# Reshaping a helical minibinder against a YhcH/YjgK/YiaL family protein

The starting design is a 64-residue minibinder whose two helices, joined by a loop, lie against a YhcH/YjgK/YiaL family protein from Colibacter massiliensis.

Target: MYIGDLKQWEREEDNLPDYIKPWLQKLASARLDALPPDRYDLGNGNYLNIDEAVTLPAIRRQTECHRLYADVQILLEGEEIIGWQPLCDLGEMTKDNGAKDAYFYNPPVEKDRKIVMRRKRTFVVFFPSDGHRCLCAPTGGSGAVRKAVLKVKLPAGE

Starting design: MEFTDEEVEALAEMAYEIGEMLDDDDNGDGPPLSKATRRALKRLYRALIRILRAYSRRRARRVR

Binder helix 1 rests on the target's Val54 and Leu56, with polar links to Ser142, Arg60, Lys95 and Lys100. Helix 2 crosses the target's strand at Glu52 and Ala53 and offers arginines to its Glu52 and Glu77. Every structure here, and every gain, loss or tie, is a computed estimate rather than a measurement.

## A15M/D26N

Both swaps fall in helix 1, where Ala15 sits against the target's Val54 and Asp26 grazes its Lys100. Predicted binding is reduced. Met15 and Asn26 meet the same partners as before, so the contacts do not explain the drop, though methionine may be bulky for this spot.

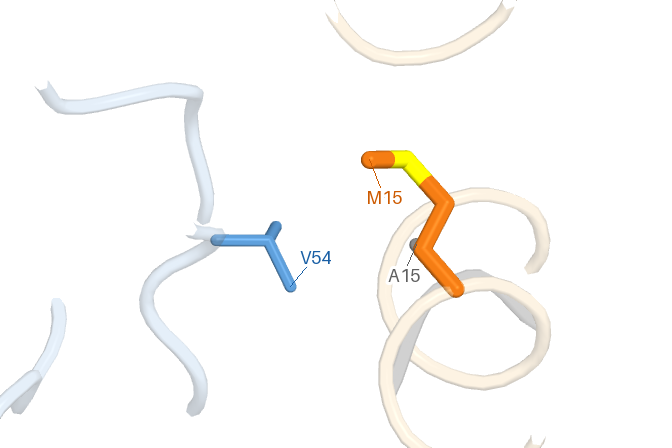
A15M beside the target's Val54, with the old side chain gray, the new one orange and target residues blue. Throughout, dashed lines are the polar contacts of just the one model drawn; a bond that most other predictions lack is treated as absent in the text.

## A12S/A15M

Methionine again replaces Ala15 over the target's Val54, now with a swap at Ala12, which skims the target's Val54, Thr55, Leu56 and Ser142. This variant comes out far behind in the prediction. Ser12 adds only a light touch on the target's Gly143. A hydroxyl in partly greasy surroundings could compound crowding by Met15, but neither swap is isolated.

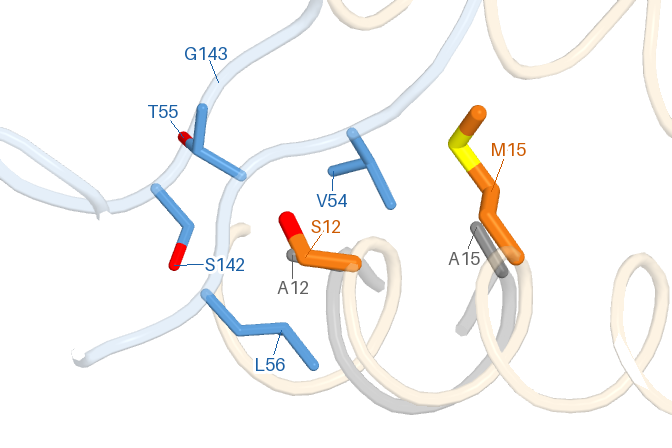
A12S/A15M with the target's Val54, Thr55, Leu56, Ser142 and Gly143.

## E17D

Glu17, on helix 1 of the starting design, forms a salt bridge with the target's Arg60. Shortening it to aspartate leaves predicted binding about the same. Asp17 holds no lasting contact, so that bridge seems dispensable, perhaps because the binder's Glu13 also pairs with the arginine.

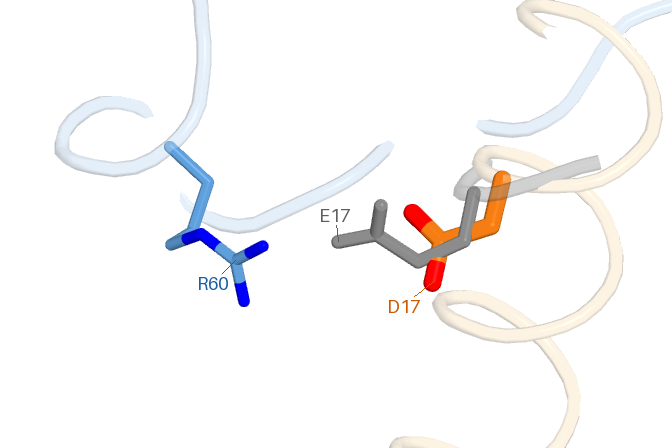
E17D near the target's Arg60.

## A15V/Y45I

Ala15 touches the target's Val54, while Tyr45 on helix 2 hydrogen-bonds to the backbone of the target's Glu52. The variant is predicted to bind worse. Val15 keeps its partner, but Ile45 loses touch. The binder's Ala12 settles onto Val54, and its Asp23 takes over from Asn27 at the target's Lys100. Both new side chains branch close to the backbone, which suits helices less well and may shift the fit.

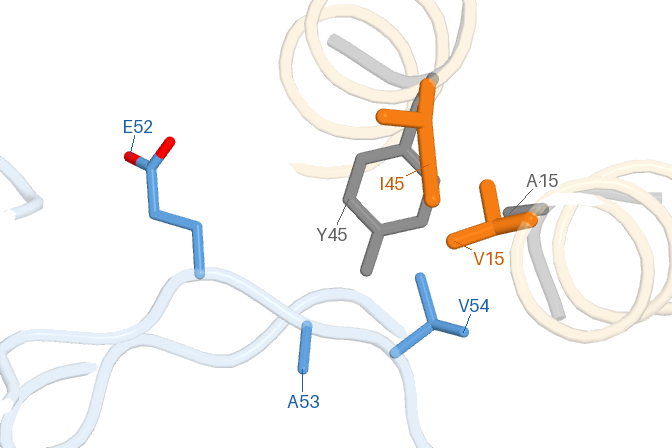
A15V/Y45I along the target's Glu52, Ala53 and Val54.

## Y45F

This swap removes just the hydroxyl through which Tyr45 bonds to the backbone of the target's Glu52. Predicted binding is essentially unchanged. Phe45 only brushes Glu52, and the binder's Ile49 slips off that residue too. The hydrogen bond apparently counts for little, at least while the ring remains.

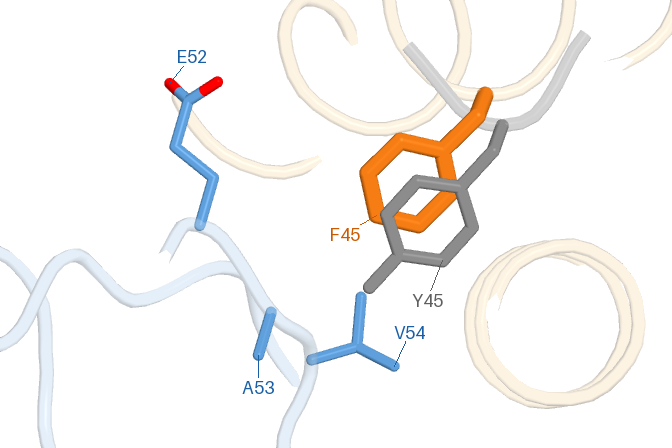
Y45F beside the target's Glu52, Ala53 and Val54.

## D24E

Asp24, late in helix 1, pairs with the target's Lys95. With glutamate there, the prediction is about level with the starting design. Glu24 finds no stable partner, suggesting that this bridge is worth little, as is common where water competes for the charges.

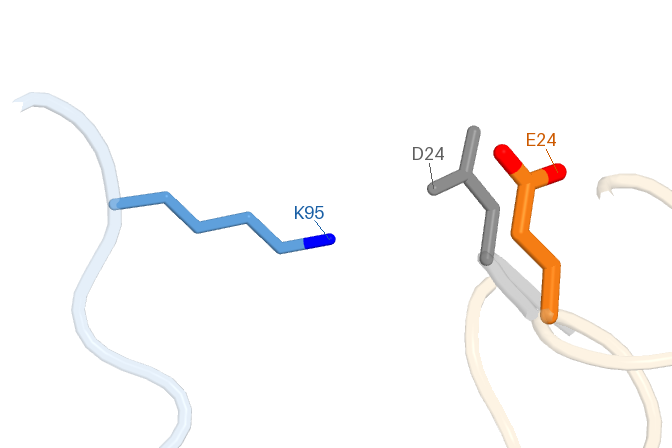
D24E near the target's Lys95.

## D29E/R53F

Asp29, in the binder's loop, has no lasting target contact, whereas Arg53 on helix 2 bridges to the target's Glu52 and Glu77. The variant comes out ahead in the prediction and becomes the best design so far, carrying both swaps forward.

Glu29 reaches the target's Lys95, and Phe53 lies against its Glu77, Ala144, Val145 and Arg146. Even charged residues have hydrocarbon stems, and a ring covering these may gain more than the arginine's bridges did. This variant alone cannot divide the credit.

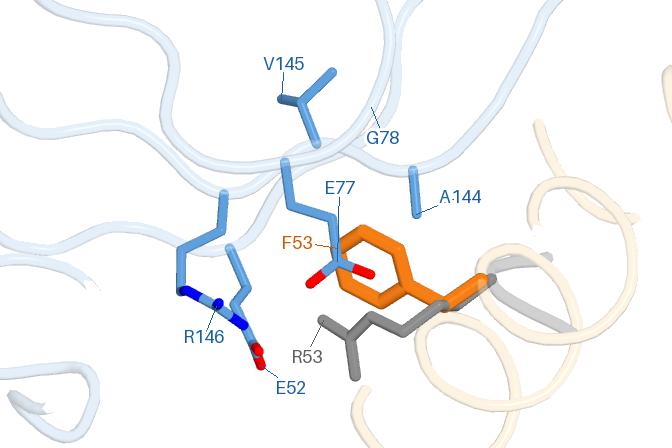
R53F among the target's Glu52, Glu77, Gly78, Ala144, Val145 and Arg146.

## E9L/L52V

Glu9 on helix 1 hydrogen-bonds to both the side chain and backbone of the target's Ser142, and Leu52 on helix 2 rests on the target's Ala144. Against the best design so far, predicted binding is reduced.

Leu9 cannot make those bonds and meets the target's Pro57 instead, while Val52 touches its Gly143 and Ala144. The binder's Arg59 picks up the Ser142 backbone, but its Ala15, Glu29 and Ile49 lose contacts. Either the missing acid or the shorter side chain at binder position 52 could unsettle the helices.

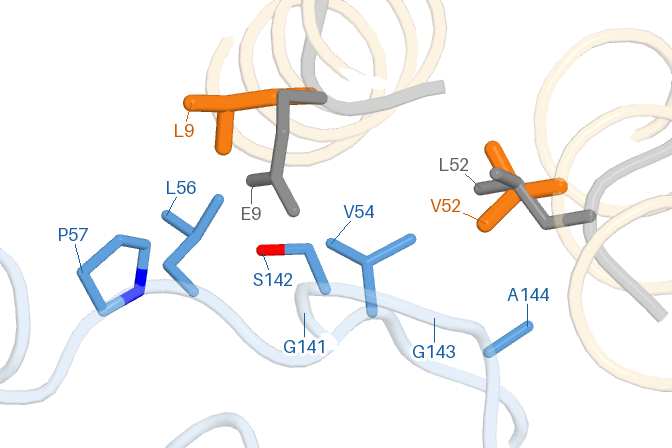
E9L/L52V with the target's Pro57, Ser142, Gly143 and Ala144.

## L52K/F53R

The binder's Leu52 and Phe53 share the target's Ala144, with the ring also covering Glu77, Val145 and Arg146. Making both basic puts the variant far behind in the prediction.

Lys52 hydrogen-bonds to the target's Ser142, and Arg53 recovers its bridges to the target's Glu52 and Glu77, while binder Ala15 and Asn27 lose their partners. The new polar bonds probably cannot repay the loss of nonpolar cover and the cost of pulling charges from water.

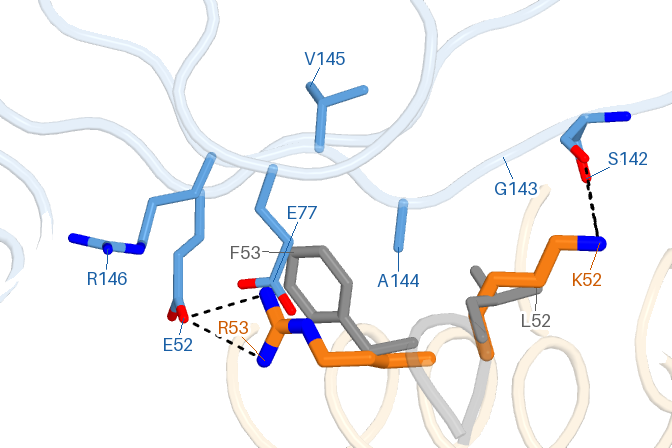
L52K/F53R with the target's Glu52, Glu77 and Ser142 through Arg146.

## E29R

This swap reverses the charge of loop residue Glu29, which pairs with the target's Lys95. Predicted binding hardly moves. Arg29 sits near the like-charged lysine but hydrogen-bonds to the target's Asn97, and the binder's Asn27 releases the target's Lys100. Such tolerance hints that Phe53 supplied most of the earlier gain.

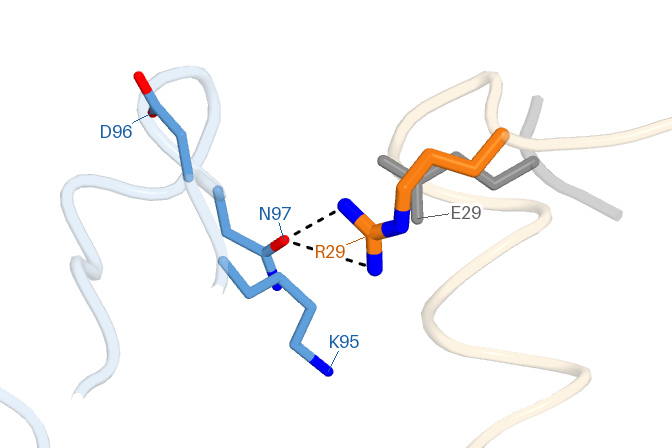
E29R beside the target's Lys95, Asp96 and Asn97.

## E17Y/I49K

In the best design so far, Glu17 only skims the target's Arg60, and Ile49 on helix 2 nestles against the target's Glu52, Ala53 and Ala144. The variant is predicted to bind worse.

Tyr17 hydrogen-bonds to Arg60, and Lys49 forms a salt bridge with Glu52 but leaves both alanines. Binder Ala15, Glu29 and Tyr45 also lose contacts. Giving up snug hydrophobic contact is a plausible cause, though the tyrosine may contribute.

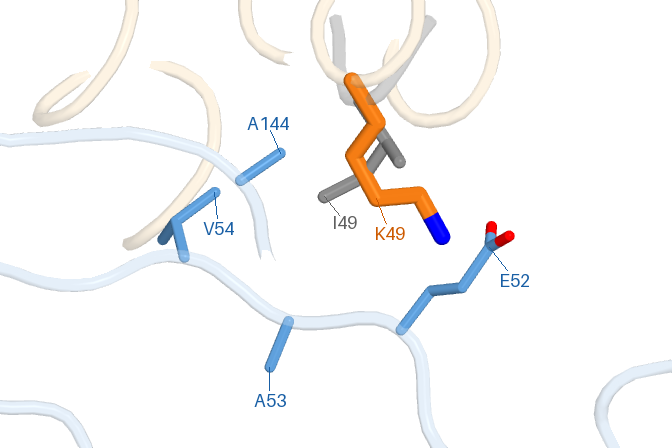
I49K with the target's Glu52, Ala53, Val54 and Ala144.

## I49V/L52P

Ile49 lies on the target's Glu52, Ala53 and Ala144, and Leu52 joins it at Ala144. Predicted binding is sharply reduced. The complex cannot be modelled reliably, so there are no new contacts to read. Proline lacks the backbone NH that a helix needs and probably disrupts helix 2, obscuring whatever the valine does.

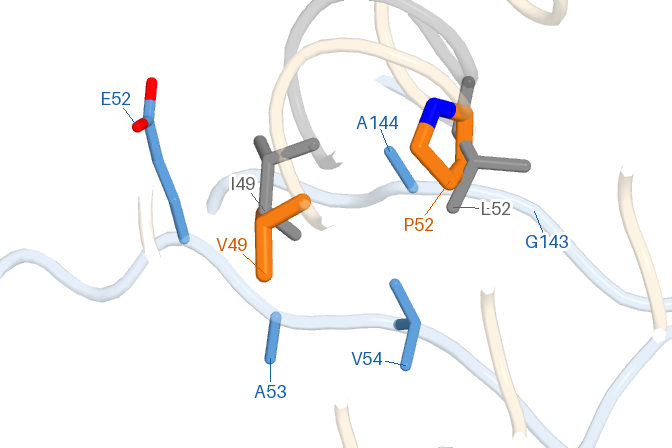
I49V/L52P with the target's Glu52, Ala53, Val54, Gly143 and Ala144.

## N27D

Asn27, at the end of helix 1, hydrogen-bonds to the target's Lys100. The aspartate variant ties with the best design so far in the prediction. Asp27 makes a salt bridge to Lys100 and a hydrogen bond to the target's Asn97, but these may merely replace equally good bonds to water.

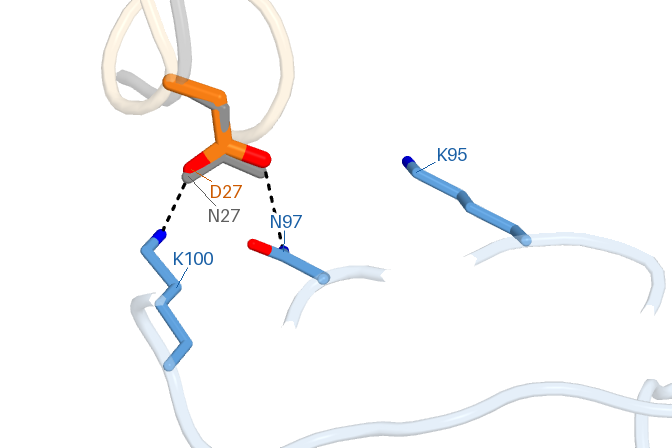
N27D near the target's Lys95, Asn97 and Lys100.

## S56Q

Ser56, one turn along helix 2 from Phe53, makes no persistent contact with the target. Glutamine improves predicted binding, and this variant becomes the best design so far.

Gln56 lies against the target's Ala144 and hydrogen-bonds to its backbone, while the binder's Arg59 lets go of the backbone of the target's Gly140. The longer side chain appears to span a gap, extending the patch formed by binder Leu52 and Phe53 and meeting a strand backbone that is probably less mobile than a lysine tip.

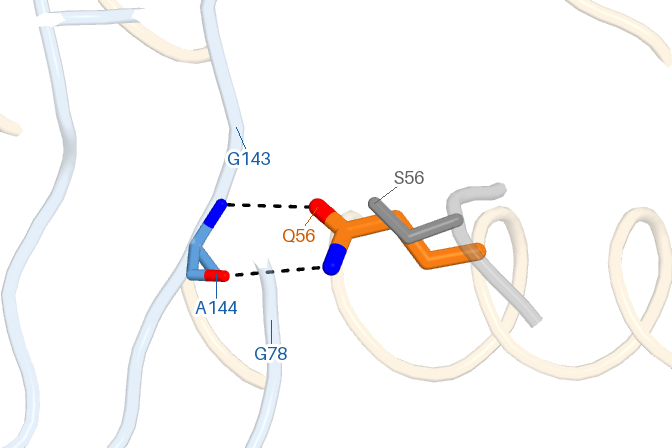
S56Q with the target's Gly78, Gly143 and Ala144.

## Y16H/N27D

In the design now carrying Gln56, Tyr16 on helix 1 leans on the target's Leu56, and Asn27 bonds to its Lys100. Together the swaps make no real difference to predicted binding. His16 stays on the leucine, and Asp27 engages the target's Lys95, Asn97 and Lys100. Extra charge pairing here again seems to buy little.

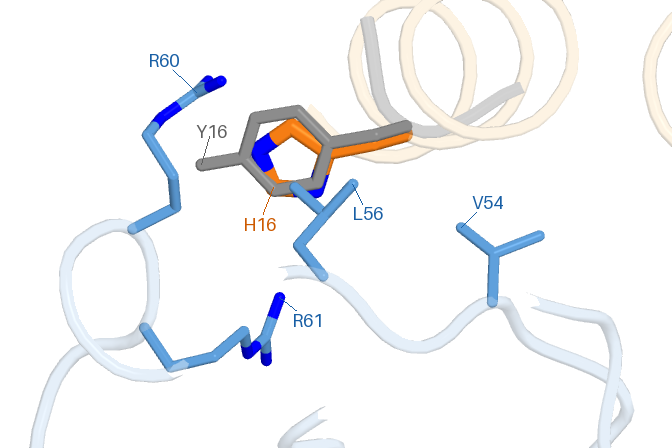
Y16H with the target's Val54, Leu56, Arg60 and Arg61.

## N27D/F53R

Asn27 bonds to the target's Lys100, and Phe53 now covers the target's Glu52, Glu77, Ala144, Val145 and Arg146. This variant comes out behind in the prediction.

Asp27 bridges to Lys100. Arg53 pairs with both glutamates but abandons the stretch from Ala144 to Arg146, and the binder's Leu52 also leaves Ala144. Since N27D has been neutral elsewhere, losing the ring is the likely cause.

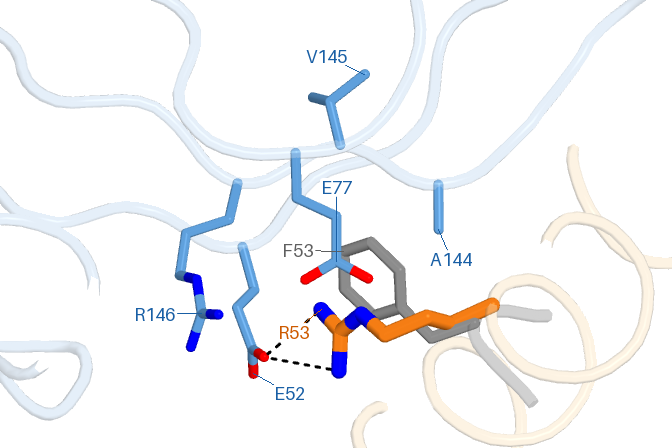
F53R with the target's Glu52, Glu77, Ala144, Val145 and Arg146.

## Y16H

Here Tyr16, the binder's contact with the target's Leu56, changes on its own. Predicted binding holds steady. His16 rests on the same leucine, so a smaller, more polar ring seems sufficient.

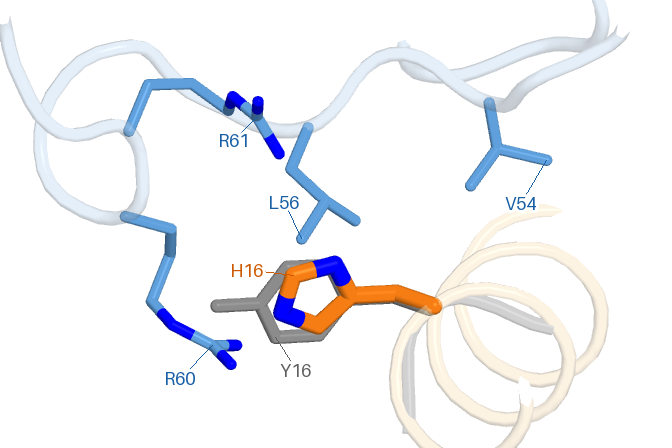
Y16H beside the target's Val54, Leu56, Arg60 and Arg61.

## E13Q/E29F

Both of these binder glutamates form salt bridges, Glu13 with the target's Arg60 and Glu29 with its Lys95. The variant is predicted to bind about as well as the best design so far. Gln13 keeps a hydrogen bond to Arg60, and Phe29 lies against the target's Lys95 and Asn97. Neither charge looks essential, although opposing effects could cancel.

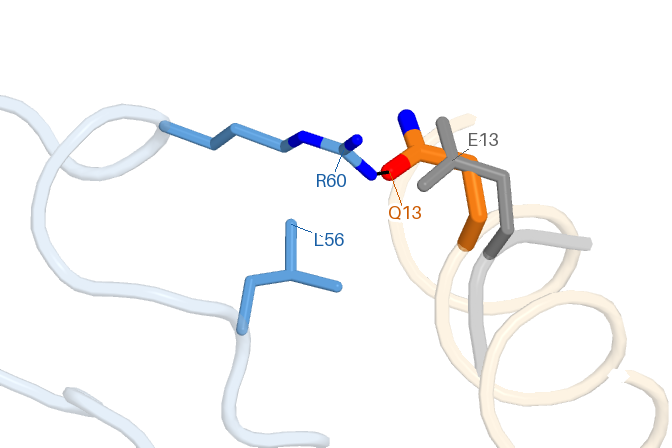
E13Q near the target's Leu56 and Arg60.

## What this target wants from a binder

The best design overall carries D29E/R53F/S56Q. It is predicted to bind better than the starting design, and its interface is modelled with confidence.

Final design: MEFTDEEVEALAEMAYEIGEMLDDDDNGEGPPLSKATRRALKRLYRALIRILFAYQRRRARRVR

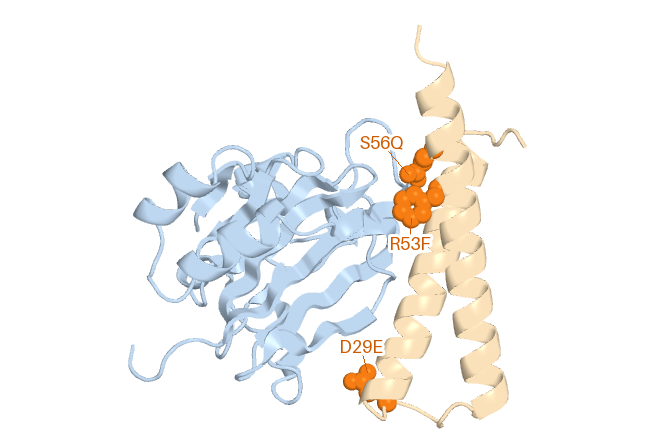
The final complex, with the target pale blue, the binder pale orange and the side chains that differ from the start as orange spheres.

The predictions favor close, uncharged contact between helix 2 and the target's strand from Ala144 to Arg146. Binder position 53 does better with phenylalanine than arginine, despite the nearby acids, and position 56 benefits from a glutamine that reaches the backbone of the target's Ala144. Ile49 and Leu52 complete this hydrophobic patch. Variants putting lysine at either position, or valine or proline at 52, all lose ground, though always with a second swap.

On helix 1, the same caveat applies to keeping small alanines at 12 and 15 near the target's Val54, and Glu9 for hydrogen bonds to its Ser142. Either ring tried at binder position 16 or 45 serves about equally.

Binder positions 13, 17, 24, 27 and 29, facing the target's Arg60, Lys95 and Lys100, look permissive, with little predicted effect from making or breaking salt bridges. The things to avoid appear to be crowding the target's Val54, interrupting helix 2, and trading its nonpolar contacts for charge pairs.